The target is an alpha/beta fold hydrolase from Streptosporangiales.

Target sequence: MGHPTLPVGGGEIHVAQDGPAGAPVLVLIHGFTASGRSWDALVPLLAESHRVIRVDLLGHGRSAKPGGAGYTIAEQGRRVGEALDRLGVRRAIAVGHSTGGSVATALTEQRPDLVTALALINTGPSIGAHIAQGPGGGSSTPRSG

Starting minibinder: PVVRFVRKSDDDDDDDRWEVATLGPDDIDDEFEVVIAGWVSEDLDRVLVIMQPVDPDDPDLYVREYEWRDGGRLELIASYRIPQ

Predicted starting complex, target first:
Amino acid sequence: MGHPTLPVGGGEIHVAQDGPAGAPVLVLIHGFTASGRSWDALVPLLAESHRVIRVDLLGHGRSAKPGGAGYTIAEQGRRVGEALDRLGVRRAIAVGHSTGGSVATALTEQRPDLVTALALINTGPSIGAHIAQGPGGGSSTPRSG
Amino acid sequence: PVVRFVRKSDDDDDDDRWEVATLGPDDIDDEFEVVIAGWVSEDLDRVLVIMQPVDPDDPDLYVREYEWRDGGRLELIASYRIPQ
Repeated sequence: MGHPTLPVGGGEIHVAQDGPAGAPVLVLIHGFTASGRSWDALVPLLAESHRVIRVDLLGHGRSAKPGGAGYTIAEQGRRVGEALDRLGVRRAIAVGHSTGGSVATALTEQRPDLVTALALINTGPSIGAHIAQGPGGGSSTPRSG
Repeated sequence: PVVRFVRKSDDDDDDDRWEVATLGPDDIDDEFEVVIAGWVSEDLDRVLVIMQPVDPDDPDLYVREYEWRDGGRLELIASYRIPQ
């Protein structure tokens, strides 16, 4: 358990990793009123079967909180993708709670090469509706440009 | 819905297609809140939720594991308690 901070757009973010390095990657994205520490009690359970990566979003928790930085959901999604790239992650399952679910959705829209599955806990339906559509909803993800 | 699970289609030629399955309030019961969710298999056909009771006197965690069925339906296949 190290104390890694990673440079991303807008500043340095705190990332915590737990579990076997070769296990499927589970990236946990907190809501805007919380931090990755919200999951401290649960991580040992998840880490039995996953490489668990908890991200403190820029402006939250142990991450940098610069004034004037962009804090939109899209910008936060890009930062999570950058963090995963720096950690050498090629494939990840993203889990987001509330506004963290909105960030996880944005990450998935931006990086369909990286995210293979989502779990969205208590997240509003308006963000990422084209990704969250039911069966038969192919090709609704915008192409990266 | 309380949880939405979203996965890529495993069709080799269509990596833009996403499939969705949900758990609503009737699936979770209002005596619990979901605190995390995840996958238990690399083929993305089994999921779980970890819940805690709303009752502050019950410190335990409760797990429900589901299999992803055709049409995005989640079938409960295991339910157990993790004592705290």

Nothing here is measured in a lab: every structure and every outcome is a computed prediction.

Problem: The binder mutations F5A, A37V and L61I together improve on the starting design. Agree or disagree?

Solution: Disagree; predicted binding is far worse. In the binder's first strand, F5 rests against target A119, which alanine only grazes. V37 adds target A119 to its contact with I121, and I61 keeps target L42. Losing the ring may matter, but no mutation is tested alone here. The start remains the working design.

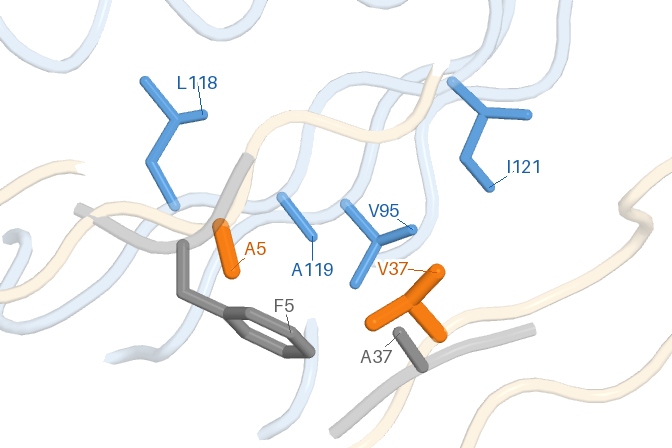
A37V and F5A near target L118, A119 and I121, with old side chains gray, new ones orange and target residues blue. Dashes in these pictures mark polar contacts in a single prediction; the text goes by what most predictions agree on, which may be fewer bonds.

Problem: Does W18R make this a weaker binder?

Solution: Yes, it is predicted to be much weaker. W18, in the binder's second strand, lies against target T108 and I131. With arginine, the model cannot place the binder reliably. A flexible, charged side chain probably makes a poor substitute for the broad ring.

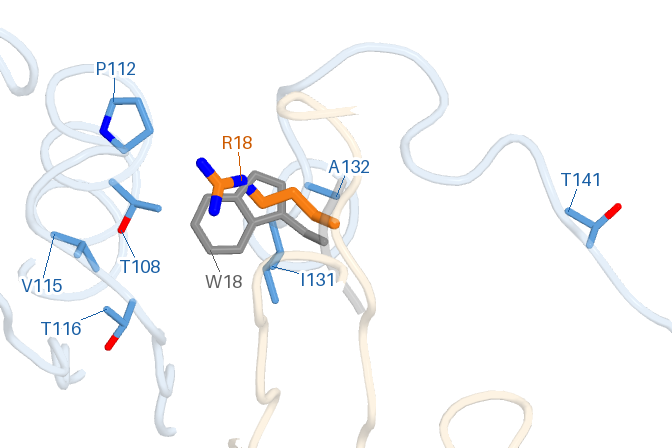
W18R with target T108, P112, T116 and I131.

Problem: Is combining I36M, A37W and G71Y likely to be harmful?

Solution: Yes, likely very harmful, and no dependable complex emerges. In the binder's third strand, I36 had touched target L28, W39 and L42, and A37 had touched target I121. Loop residue G71 had no lasting contact. Tryptophan may crowd position 37, though the causes can't be separated.

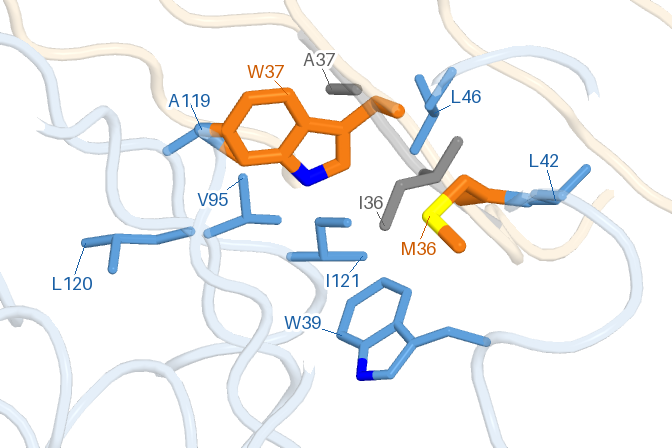
I36M and A37W with target W39, L42 and I121.

Problem: Will R4V, I36M and W39R let the binder engage the target more strongly?

Solution: No, far less strongly in the prediction, with no trustworthy placement. The binder gives up R4's side chain, which lay against target L120, while W39R puts a charge where a ring met nonpolar target I93 and A117. Either change, or I36M, could be responsible.

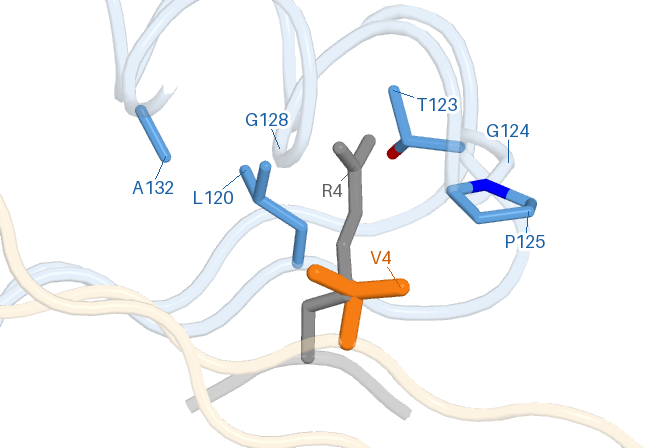
R4V with target L120, T123 and G124.

Problem: The V6I variant is a better binder than the working design. Agree or disagree?

Solution: Agree, it is predicted to bind better. This first-strand position keeps its backbone hydrogen bond to target L118 and its contacts with L118 and I131, while binder W18 gains target T116. Isoleucine branches like valine but has an extra carbon, which plausibly fills the nonpolar space better. V6I joins the working design.

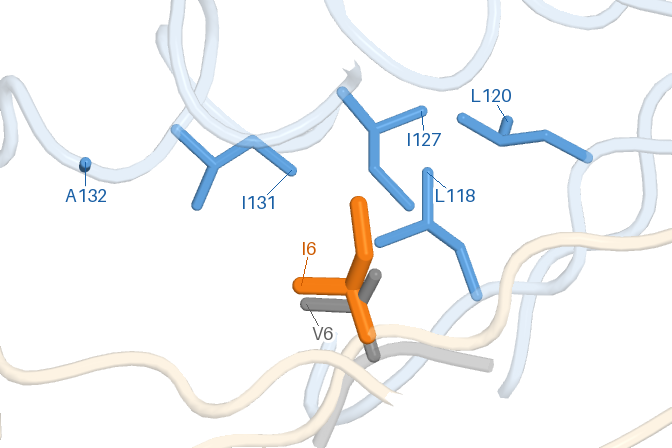
V6I with target L118, L120 and I131.

Problem: Does A37I weaken the binder?

Solution: Yes, the predicted loss is large. Alanine only brushes target L42 and I121, whereas isoleucine presses against target V95, A119 and I121. But the binder moves, with I6 losing target I131 and W18 losing target P112. Extra bulk here seems to disturb the fit elsewhere.

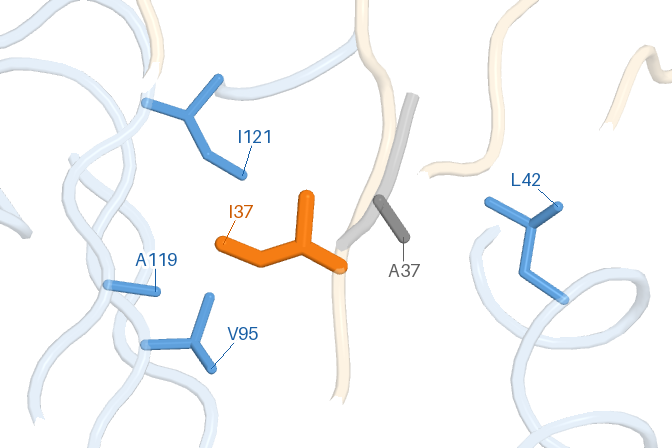
A37I with target V95, A119 and I121.

Problem: Are W39F, L44T and I82Y together likely to hurt binding?

Solution: Yes, a severe drop is predicted. In the working design, binder W39 sits against target L26 and L46. Phenylalanine meets target I93 and A117 instead, and its backbone bonds to target H50. Loop residue T44 stays marginal, and Y82 leans on target L45. The smaller ring is a suspect, but it isn't isolated.

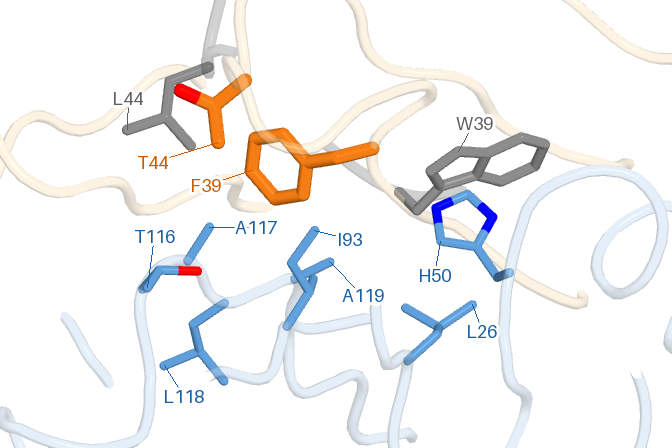
W39F and L44T with target L26, H50, I93 and A117.

Problem: Will I6V, W18L and E42Y strengthen engagement?

Solution: No, predicted binding is far weaker, and the binder's position is uncertain. The set undoes V6I, removes the ring spanning target T108, P112, T116 and I131, and takes away binder E42's salt bridge partner role with target R91. Each loss could contribute.

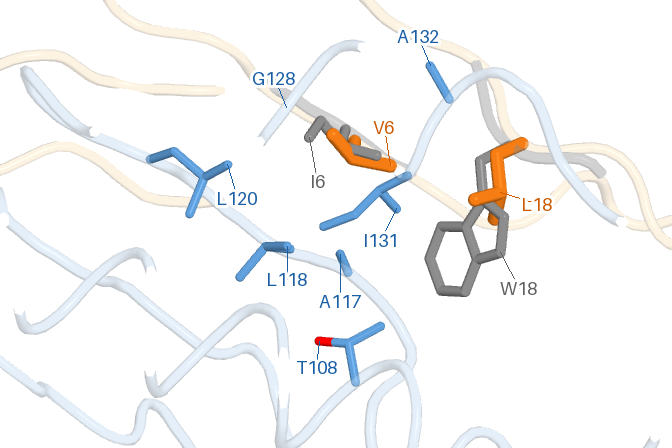
I6V and W18L with target T108, L118 and I131.

Problem: V2R gives a better binder. Agree or disagree?

Solution: Disagree; it is modelled to bind worse. Arginine preserves the first strand's backbone hydrogen bond to target N122 and adds no contact of its own. The binder shifts, with I6 leaving target I131 and binder W39 leaving target L26. The local contacts don't explain why.

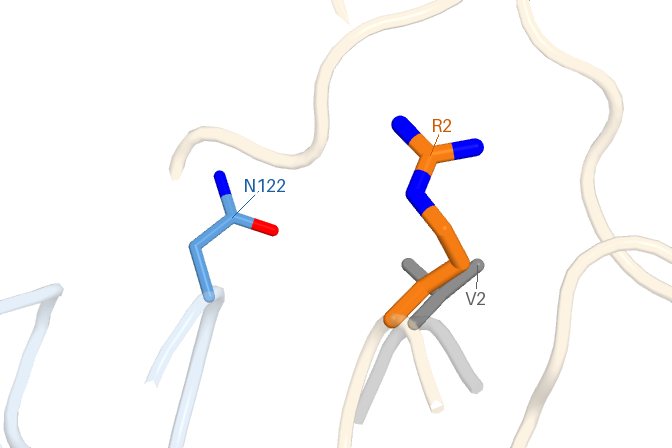
V2R beside target N122.

Problem: Do V2M, W39M and I50M make a weaker binder?

Solution: Yes, weaker in the prediction. M2 keeps its bonding to target N122 and reaches target P125. However, M39 trades target L26 and L46 for A117 and a backbone bond to H50, while fourth-strand M50 keeps target L42 but loses L45. The binder also moves. Reduced leucine contact may contribute.

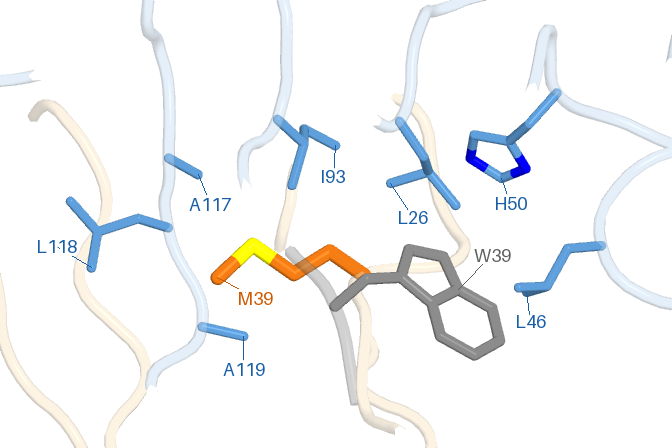
W39M with target L26, L46, H50 and A117.

Problem: Is S41M likely to be harmful?

Solution: Yes, likely harmful. This loop serine skims target I93, and methionine finds no stable contact. The binder resettles, with I6 losing target I131 and K8 no longer resting on target T116. The effect appears to be indirect.

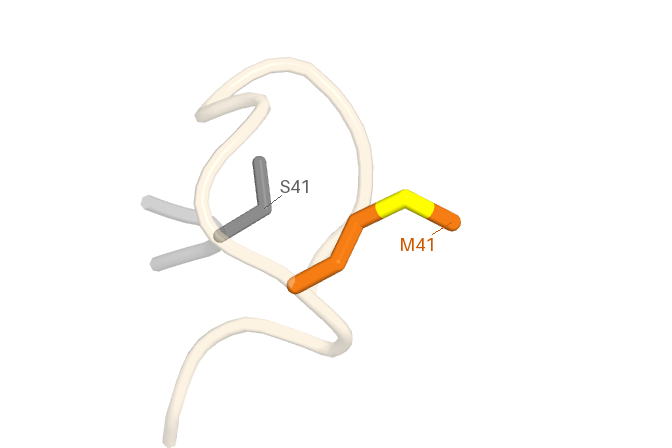
S41M, with no target residue close enough to be drawn.

Problem: Will I6V, E19K and I36F let the binder engage more strongly?

Solution: No, about as strongly, the model suggests. F36 expands from target L42 to L26, W39, L46 and V95 as well. Meanwhile V6 loses target I131, binder K8 loses its hydrogen bonds to target P112 and T116, and position 19 stays out of contact. Gains and losses may cancel as the binder shifts. The working design is unchanged.

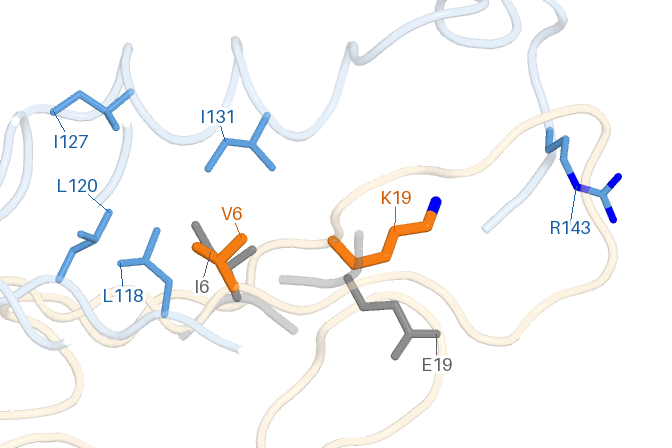
I6V and E19K with target L118, I131 and R143.

Problem: With I6 now in place, W18R makes a better binder. Agree or disagree?

Solution: Disagree; predicted binding is far worse. Tryptophan covers target T108, P112, T116 and I131, but arginine holds on to none of them, and the binder is displaced. The ring appears to be an anchor with either valine or isoleucine at position 6.

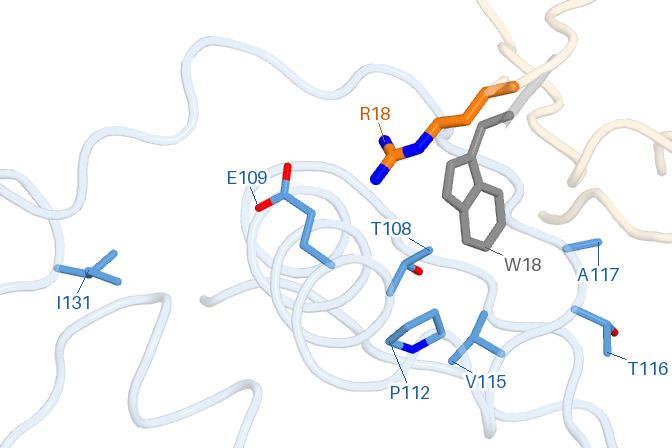
W18R with target T108, P112, T116 and I131.

Problem: Does R17D make the binder weaker?

Solution: Yes, much weaker by prediction. Neither residue at this loop position touches the target consistently, so direct contacts offer no explanation. The binder does move, with neighbouring W18 losing target P112 and binder W39 losing target L26 and L46. Reversing the charge may unsettle the loop.

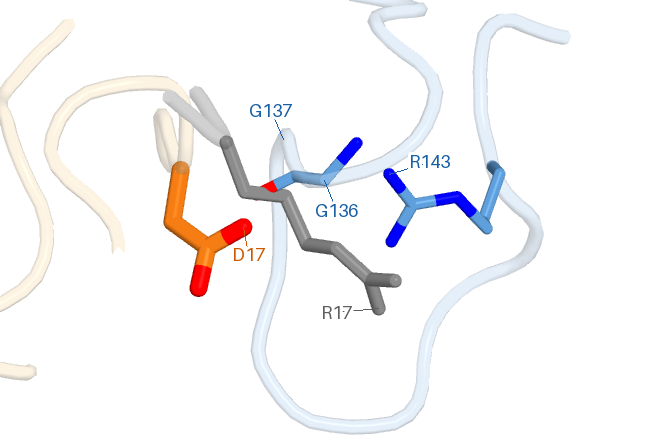
R17D with target G136, G137 and R143.

Problem: Is E19M likely to harm binding?

Solution: No, it is likely neutral. Neither side chain at this second-strand position keeps a target contact. Elsewhere, binder R7 gains target A117, and R4 loses a hydrogen bond to target G124. The mutation is not carried forward.

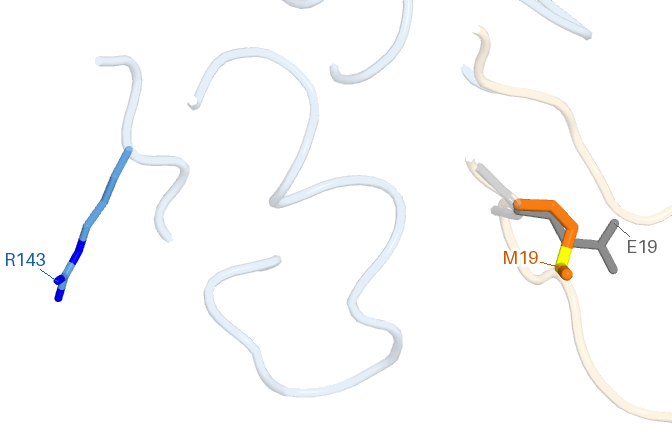
E19M near target R143.

Problem: Will D16V, W18M and V40L increase engagement with the target?

Solution: No, the variant is expected to bind less strongly. M18 retains only target I131 from the ring's footprint, L40 gives up target A117 and just grazes H50, and loop position 16 stays peripheral. The binder also shifts. The result fits a need for W18, though the other mutations may share the blame.

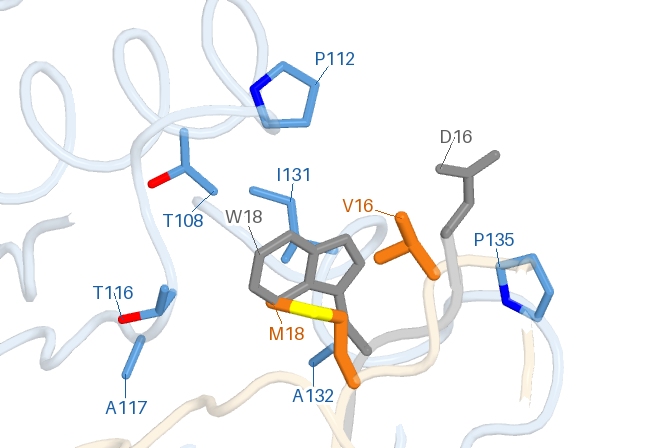
W18M and D16V with target T108, I131 and P135.

Problem: R4E, R69K and I82V together make a better binder. Agree or disagree?

Solution: Agree, predicted binding improves. R4 hydrogen-bonds to the backbone of target G124 and P125. E4 bonds to that of target G128 instead, while keeping the strand pairing with target L120. G128 lies in a short helix, where glutamate could plausibly accept a bond from a backbone NH. Binder I6 swaps target I131 for L120, and V20 gains target G128. K69 makes no lasting contact, and V82 still only brushes target L45. R4E is the likeliest contributor, but it isn't tested alone. All three join the working design.

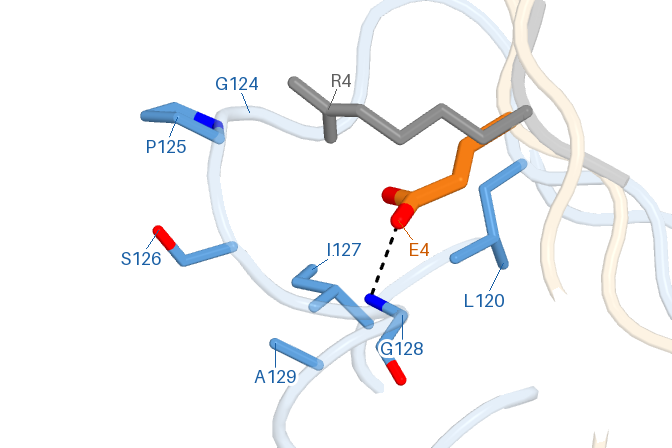
R4E with target L120, G124, P125 and G128.

Problem: Do P1Q, W18R and W39V make this a weaker binder?

Solution: Yes, far weaker in the prediction, with no reliable arrangement of the complex. Terminal P1 had no regular contact, but the other mutations remove the rings facing target T108, P112, T116 and I131 and target L26, L46 and H50. W18R was already very damaging alone in earlier designs.

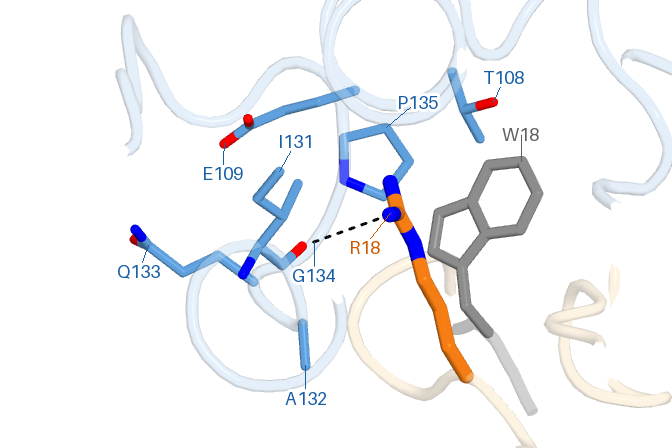
W18R with target T108, I131 and A132.

The best design overall carries R4E, V6I, R69K and I82V. It is predicted to bind far better than the start, with a confidently modelled interface.

Final sequence: PVVEFIRKSDDDDDDDRWEVATLGPDDIDDEFEVVIAGWVSEDLDRVLVIMQPVDPDDPDLYVREYEWKDGGRLELIASYRVPQ

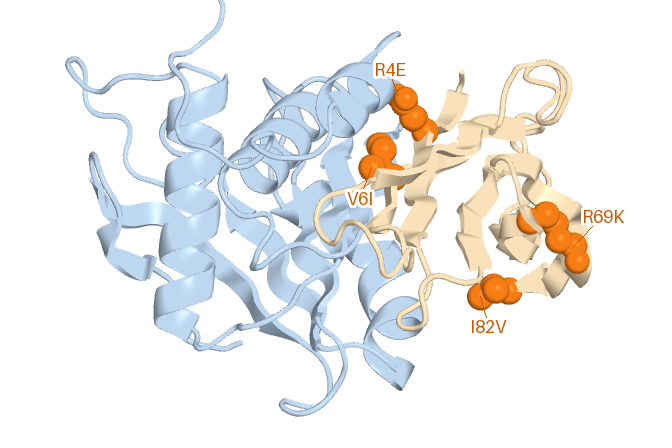
The final complex, with the target pale blue, the binder pale orange and side chains that differ from the start as orange spheres.

The predictions favor a binder whose first strand pairs with the target's backbone, with positions 2, 4, 6 and 8 bonding to target N122, L120, L118 and T116. Along that strand they favor isoleucine at 6 and, less certainly, glutamate at 4 and phenylalanine at 5.

They also favor tryptophan at binder position 18, across target T108, P112, T116 and I131, and at 39, against target L26, L46 and H50. Every variant replacing either one fares worse, although only W18R is tested alone. Nonpolar binder residues I36 and I50 cover target L42, and V40 meets target A117.

The changes to avoid are bulk at binder position 37, arginine at 2 or 18, aspartate at 17 and methionine at 41. Position 19 appears tolerant. On this target, an added local contact is not enough to improve predicted binding, and a mutation with no target contact of its own can still weaken it.